Interviewer: A helical glutamate stands out on this target, YhcF, a GntR-family transcriptional regulator from Oceanotoga: the starting antibody crowds around it.

Target: MIKIKINYSSNTPLFIQIAQAIEDDIISGIYKEDEMIISTTQLSKLLNINPTTAVKAVGLLNEENILYKKRGVGMFVSKGALEIIMEKRKNEFFNKKVKEFLDEAFKIGLNTNQIIEILRKESENRK

Starting antibody Fv: VH: QVQLVQSGAEVRKPGASVKVSCKASGDGFDYYSISWVRQAPGQGLEWMGGINLYKGEINYAQAFQGRVTITANESTSTAYMELSSLRSEDTAIYYCARSATYNRATRYWGAGTLVTVSS VL: DIQMTQSPSTLSASIGDRVTITCRASEGIDSYLAWYQQKPGKAPKLLIYKASFLQSGAPSRFSGSGSGTDFTLTISSLQPDDFATYYCQQIKKLPLTFGGGTKLEIK

Designer: That is Glu63. All structures and binding outcomes here are computed, and none comes from an assay. Numbering is sequential along each chain, and residues without a heavy-chain or light-chain label are the target's. The reference is the best design so far.

Interviewer: Take heavy-chain Y32F, R98N and Y102R. The old residues respectively touch Leu60 and Glu63, salt-bridge Glu63, and lie against Glu64, Lys88 and Asn91. Is predicted binding lower or higher?

Designer: Far lower, with no reliable pose. Several contacts are disturbed at once, so no single replacement can be blamed.

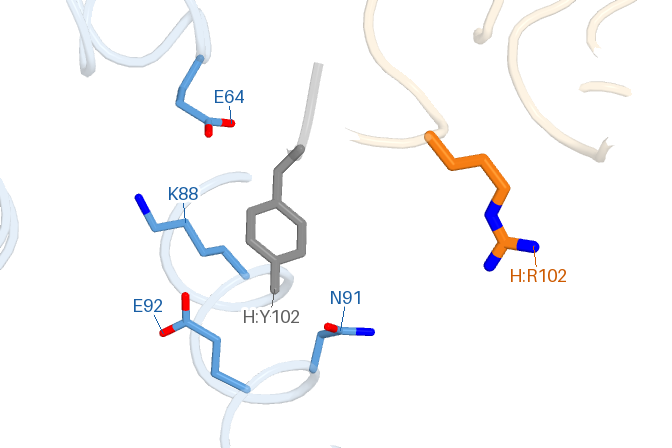
Heavy-chain Y102R overlaid on the earlier pose near Glu64, Lys88 and Asn91, with the old side chain gray, the new orange and the target blue. Only one of the repeated predictions is pictured each time, with dashes for its possible hydrogen bonds; the description keeps to bonds found in a majority of the models.

Interviewer: Heavy-chain D30Q and K55Y replace an aspartate without steady contact and a lysine grazing Asn91. Does this mutant qualify as an improvement?

Designer: It doesn't; predicted binding goes down. The pose is uncertain, and the contacts offer no explanation.

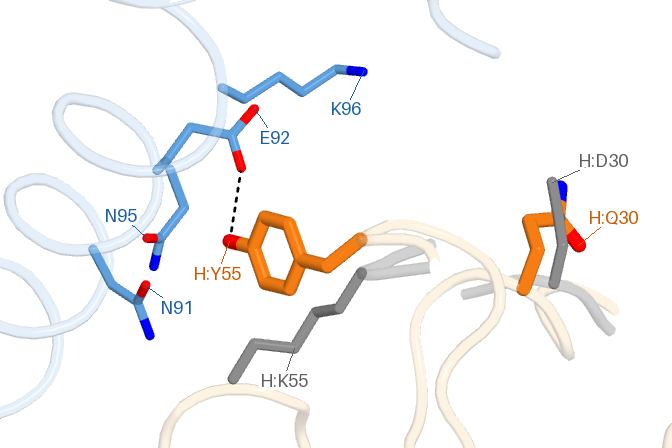
Heavy-chain K55Y and D30Q, with Asn91, Glu92, Asn95 and Lys96.

Interviewer: Heavy-chain Y32R and R98D both replace partners of Glu63. Do they give better affinity?

Designer: No, far poorer predicted affinity, and no dependable pose. Putting an acid where arginine paired with Glu63 plausibly causes repulsion, though the ring is lost too.

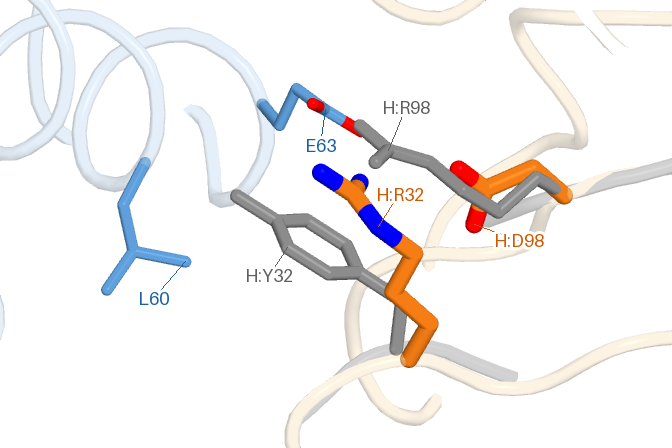
Heavy-chain Y32R and R98D overlaid on the earlier pose, with Leu60 and Glu63.

Interviewer: In heavy-chain Y32L, K55Y and T106S, the tyrosine meets Leu60 and Glu63, the lysine grazes Asn91, and the threonine has no steady partner. Does affinity mature?

Designer: No, it is predicted to erode. Without a trustworthy pose, the cause stays open.

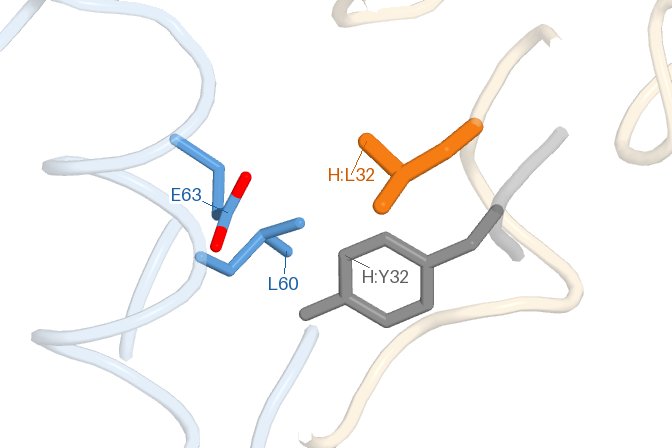
Heavy-chain Y32L, with Leu60 and Glu63.

Interviewer: Now heavy-chain K55Y with R104Y and A105Y, two CDR-H3 positions lacking steady contact. Lower or higher?

Designer: Predicted binding is higher, and this becomes the reference. The pose shifts, and heavy-chain Tyr55 lies against Asn95 and Lys96, hydrogen-bonding to Glu92's backbone. The other new tyrosines find no lasting partner, but may influence the loop's shape, so credit cannot yet be divided.

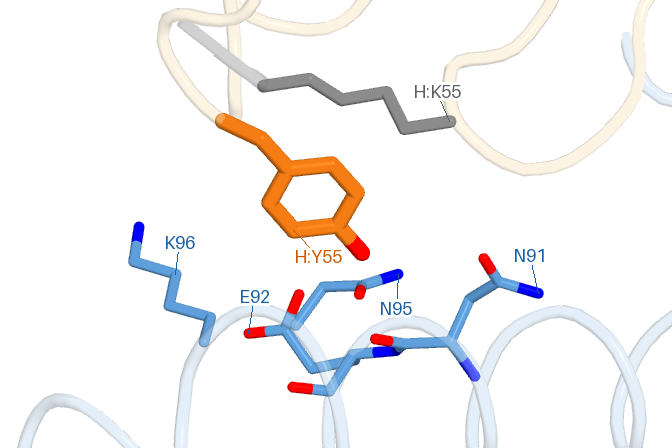
Heavy-chain K55Y, with Asn91, Glu92, Asn95 and Lys96.

Interviewer: Heavy-chain G28L replaces a glycine brushing Phe15, and light-chain F53Y a ring against Lys79 and Gly80. Are they worth keeping?

Designer: They are; predicted binding goes up, and both enter the reference. The leucine packs against Phe15, while the tyrosine keeps the ring's contacts and hydrogen-bonds to Glu83. Either could help, since each adds chemistry suited to its neighbor.

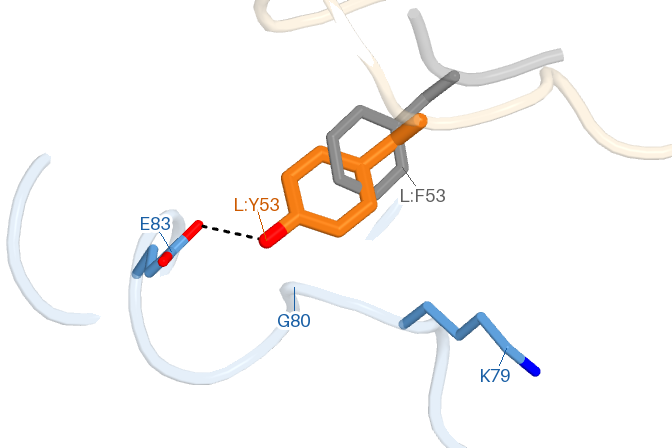
Light-chain F53Y, with Lys79, Gly80 and Glu83.

Interviewer: Heavy-chain Y55K reverts a tyrosine that now hydrogen-bonds to Asn91 and Glu92 and touches Asn95. Does it beat the reference?

Designer: No, modelled affinity is poorer. The lysine holds no steady contact. Tyrosine therefore seems useful in this setting, although two earlier mutants containing it fared worse.

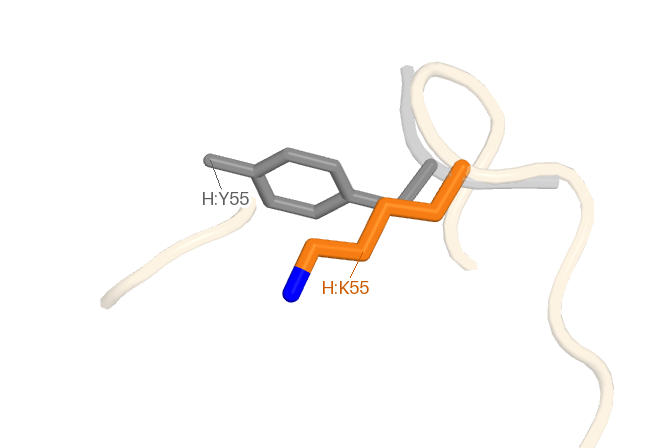
Heavy-chain Y55K, with the old binder overlaid on the new pose and no target residue close enough to draw.

Interviewer: Consider heavy-chain Y31I and Y102A. The first tyrosine covers Phe15 and Ile16; the second hydrogen-bonds to Glu64 and touches Ile84, Glu87, Lys88 and Asn91. Is this affinity maturation?

Designer: No, predicted affinity erodes sharply. Isoleucine only skims Phe15 and Leu60, and alanine retains just Glu64 and Lys88. Both probably leave too much surface uncovered, though their effects aren't separated.

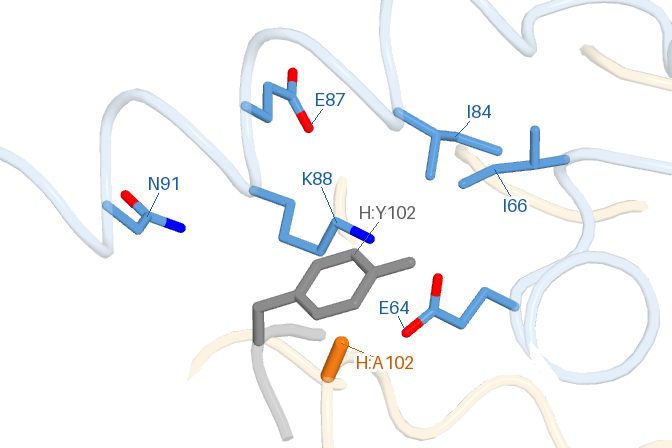
Heavy-chain Y102A, with Glu64, Ile84, Glu87, Lys88 and Asn91.

Interviewer: Heavy-chain Y108K and light-chain Y49S replace rings against Glu63 and Asn65, respectively. Which way does binding move?

Designer: Far lower, by prediction. The lysine scarcely reaches Glu63, and the serine has no steady partner. Opposite charge apparently doesn't guarantee a salt bridge, and either lost ring could matter.

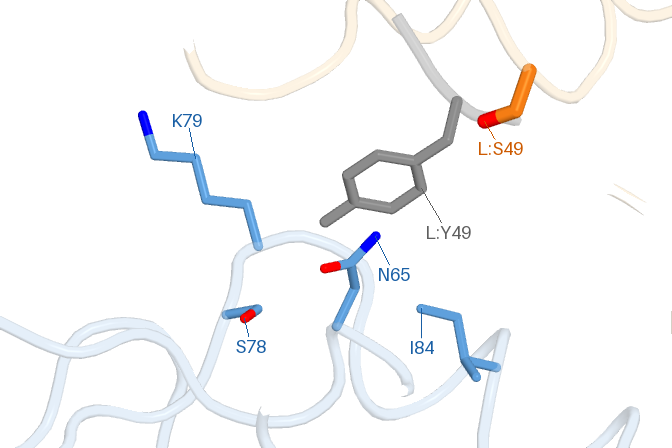
Light-chain Y49S, with Asn65, Ser78, Lys79 and Ile84.

Interviewer: Heavy-chain Y31L alone changes the ring on Phe15 and Ile16. Does it make the cut?

Designer: It doesn't; computed binding falls. Leucine keeps Phe15 but loses Ile16, suggesting this hydrophobic patch needs a ring's breadth.

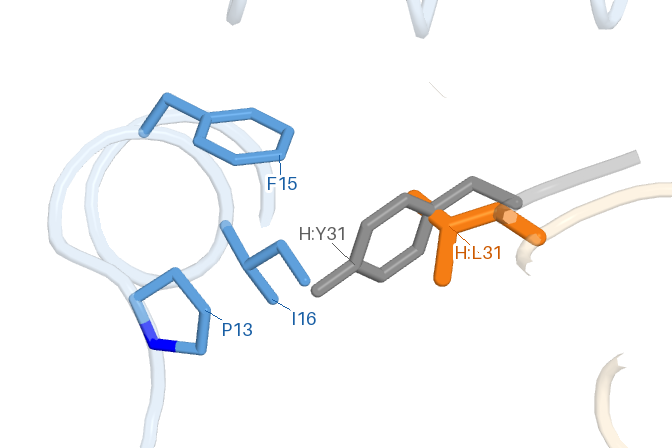
Heavy-chain Y31L, with Pro13, Phe15 and Ile16.

Interviewer: Heavy-chain Y32F alone removes the hydroxyl from a tyrosine that touches Leu60 and Glu63 and hydrogen-bonds to the latter. Better affinity?

Designer: Yes, better predicted affinity, making this the reference. Phenylalanine keeps both neighbors and adds Glu64, while heavy-chain Leu28 gains Leu60. Perhaps the hydroxyl cost more to bury than its bond repaid. The first mutant's decline thus more likely came from its other replacements.

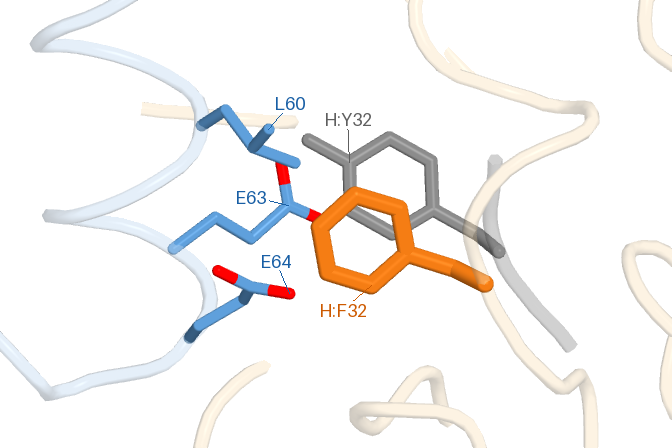
Heavy-chain Y32F, with Leu60, Glu63 and Glu64.

Interviewer: Heavy-chain D30Q and E57K, plus light-chain I91T, change positions without steady contacts. Do they mature affinity?

Designer: No, predicted affinity stays flat. The lysine approaches the like-charged Lys99, and the others remain unengaged.

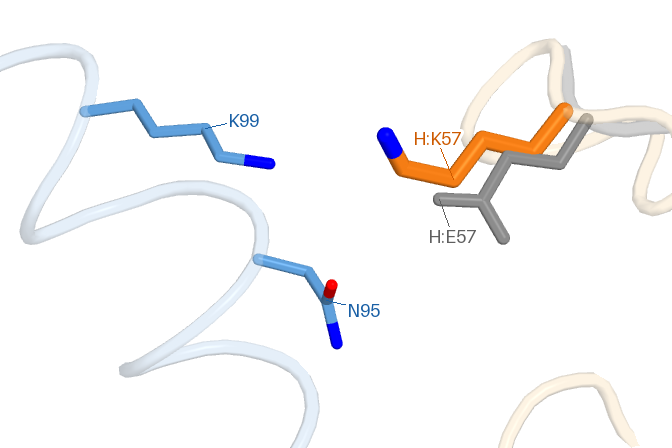
Heavy-chain E57K, with Asn95 and Lys99.

Interviewer: Light-chain D30S replaces a CDR-L1 aspartate with no steady partner. Lower or higher?

Designer: Neither; essentially the same in the prediction. Serine finds no partner either, which probably explains it.

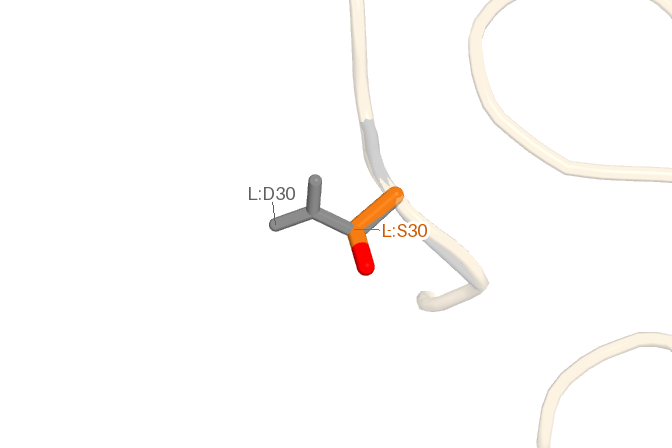
Light-chain D30S, with no target residue close enough to draw.

Interviewer: Heavy-chain D30Q with light-chain S31N and I91T also alters residues lacking regular contact. Does that qualify as a gain?

Designer: It doesn't; expected binding is flat. The asparagine hydrogen-bonds to Glu83, but heavy-chain Asn103 loses its bond to Glu87. The polar contacts may simply be trading off.

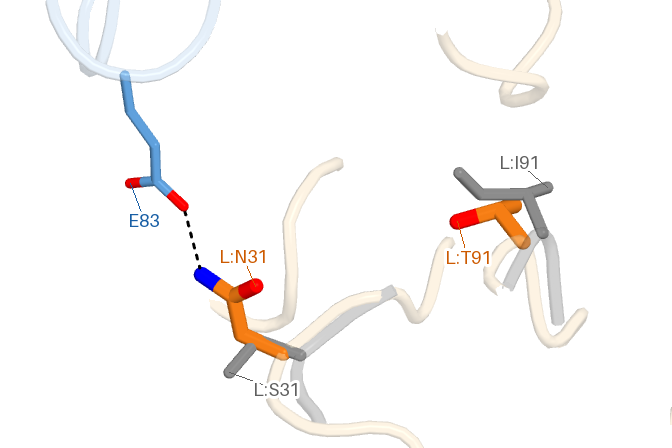
Light-chain S31N and I91T, with Glu83.

Interviewer: Light-chain Y49N replaces a framework tyrosine that now rests against Lys79 and hydrogen-bonds to its backbone. Is affinity better?

Designer: No, it is predicted to be poorer. Asparagine merely brushes Asn65. Like serine earlier, it seems too short to do the ring's job.

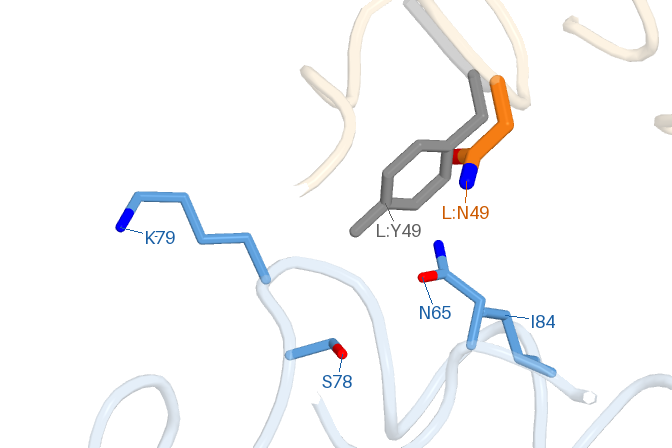
Light-chain Y49N, with Asn65, Ser78, Lys79 and Ile84.

Interviewer: Light-chain Q55S shortens a glutamine hydrogen-bonded to Asn65. Is that a maturing change?

Designer: No, modelled affinity erodes. Serine loses the contact, presumably for lack of reach, and a new bond from heavy-chain Arg107 to Asn65 doesn't compensate.

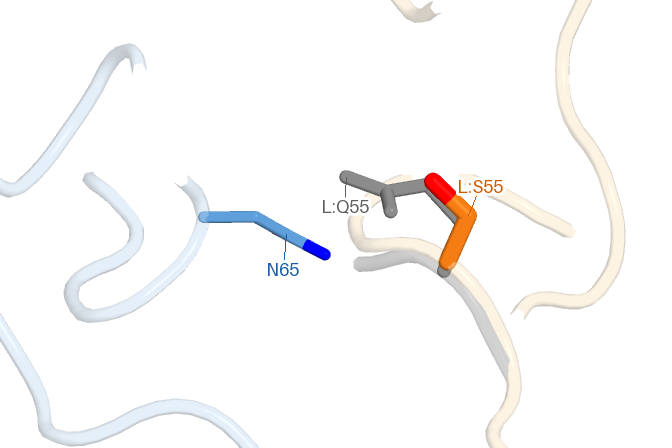
Light-chain Q55S, with Asn65.

Interviewer: Heavy-chain Y54R replaces a tyrosine that touches and hydrogen-bonds to Glu92. Is binding lower or higher?

Designer: Neither; it is predicted to be about the same. Arginine salt-bridges Glu92 but sits near the positive Lys96, and heavy-chain Tyr55 loses its hydrogen bonds. These effects may cancel.

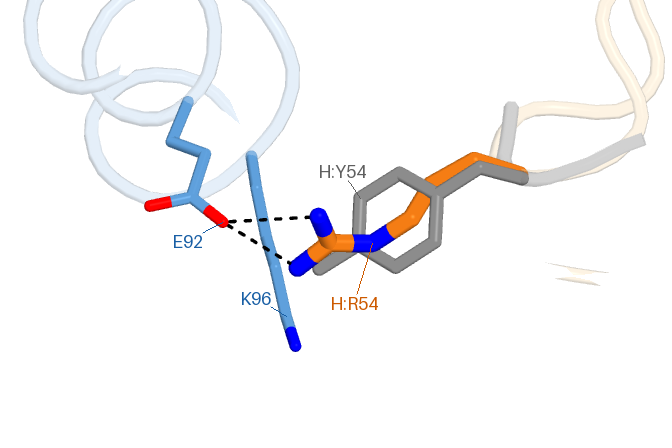
Heavy-chain Y54R, with Glu92 and Lys96.

Interviewer: Which design is best overall?

Designer: The one carrying heavy-chain G28L, Y32F, K55Y, R104Y and A105Y with light-chain F53Y. Its predicted binding is far better than the starting antibody's, and its interface is modelled with confidence.

Final sequence: VH: QVQLVQSGAEVRKPGASVKVSCKASGDLFDYFSISWVRQAPGQGLEWMGGINLYYGEINYAQAFQGRVTITANESTSTAYMELSSLRSEDTAIYYCARSATYNYYTRYWGAGTLVTVSS VL: DIQMTQSPSTLSASIGDRVTITCRASEGIDSYLAWYQQKPGKAPKLLIYKASYLQSGAPSRFSGSGSGTDFTLTISSLQPDDFATYYCQQIKKLPLTFGGGTKLEIK

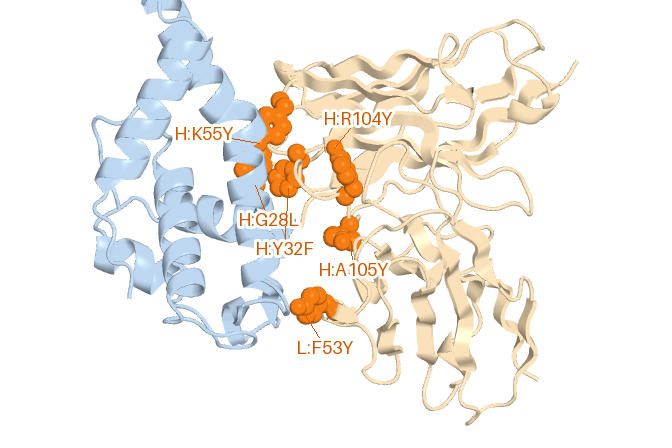
The final complex, with the target pale blue, the binder pale orange and side chains differing from the start as orange spheres.

Interviewer: What does this target want from a binder?

Designer: The predictions favor hydrophobic cover over Phe15, Ile16 and Leu60, supplied by heavy-chain Leu28, Tyr31 and Phe32, with phenylalanine preferred to tyrosine at that last position. They favor tyrosines where a ring can both pack and hydrogen-bond: heavy-chain Tyr55 at Asn91 and Glu92, and light-chain Tyr49 at Lys79. Light-chain Gln55 supplies the polar reach to Asn65.

Heavy-chain Arg98 pairing with Glu63, heavy-chain Tyr108 beside it, heavy-chain Tyr102 at Glu64 and light-chain Tyr53 at Glu83 also look worth keeping, though none is changed alone. Avoid shrinking contacting rings or placing an acid opposite Glu63, and don't expect an added salt bridge or hydrogen bond to raise predicted affinity when it displaces others.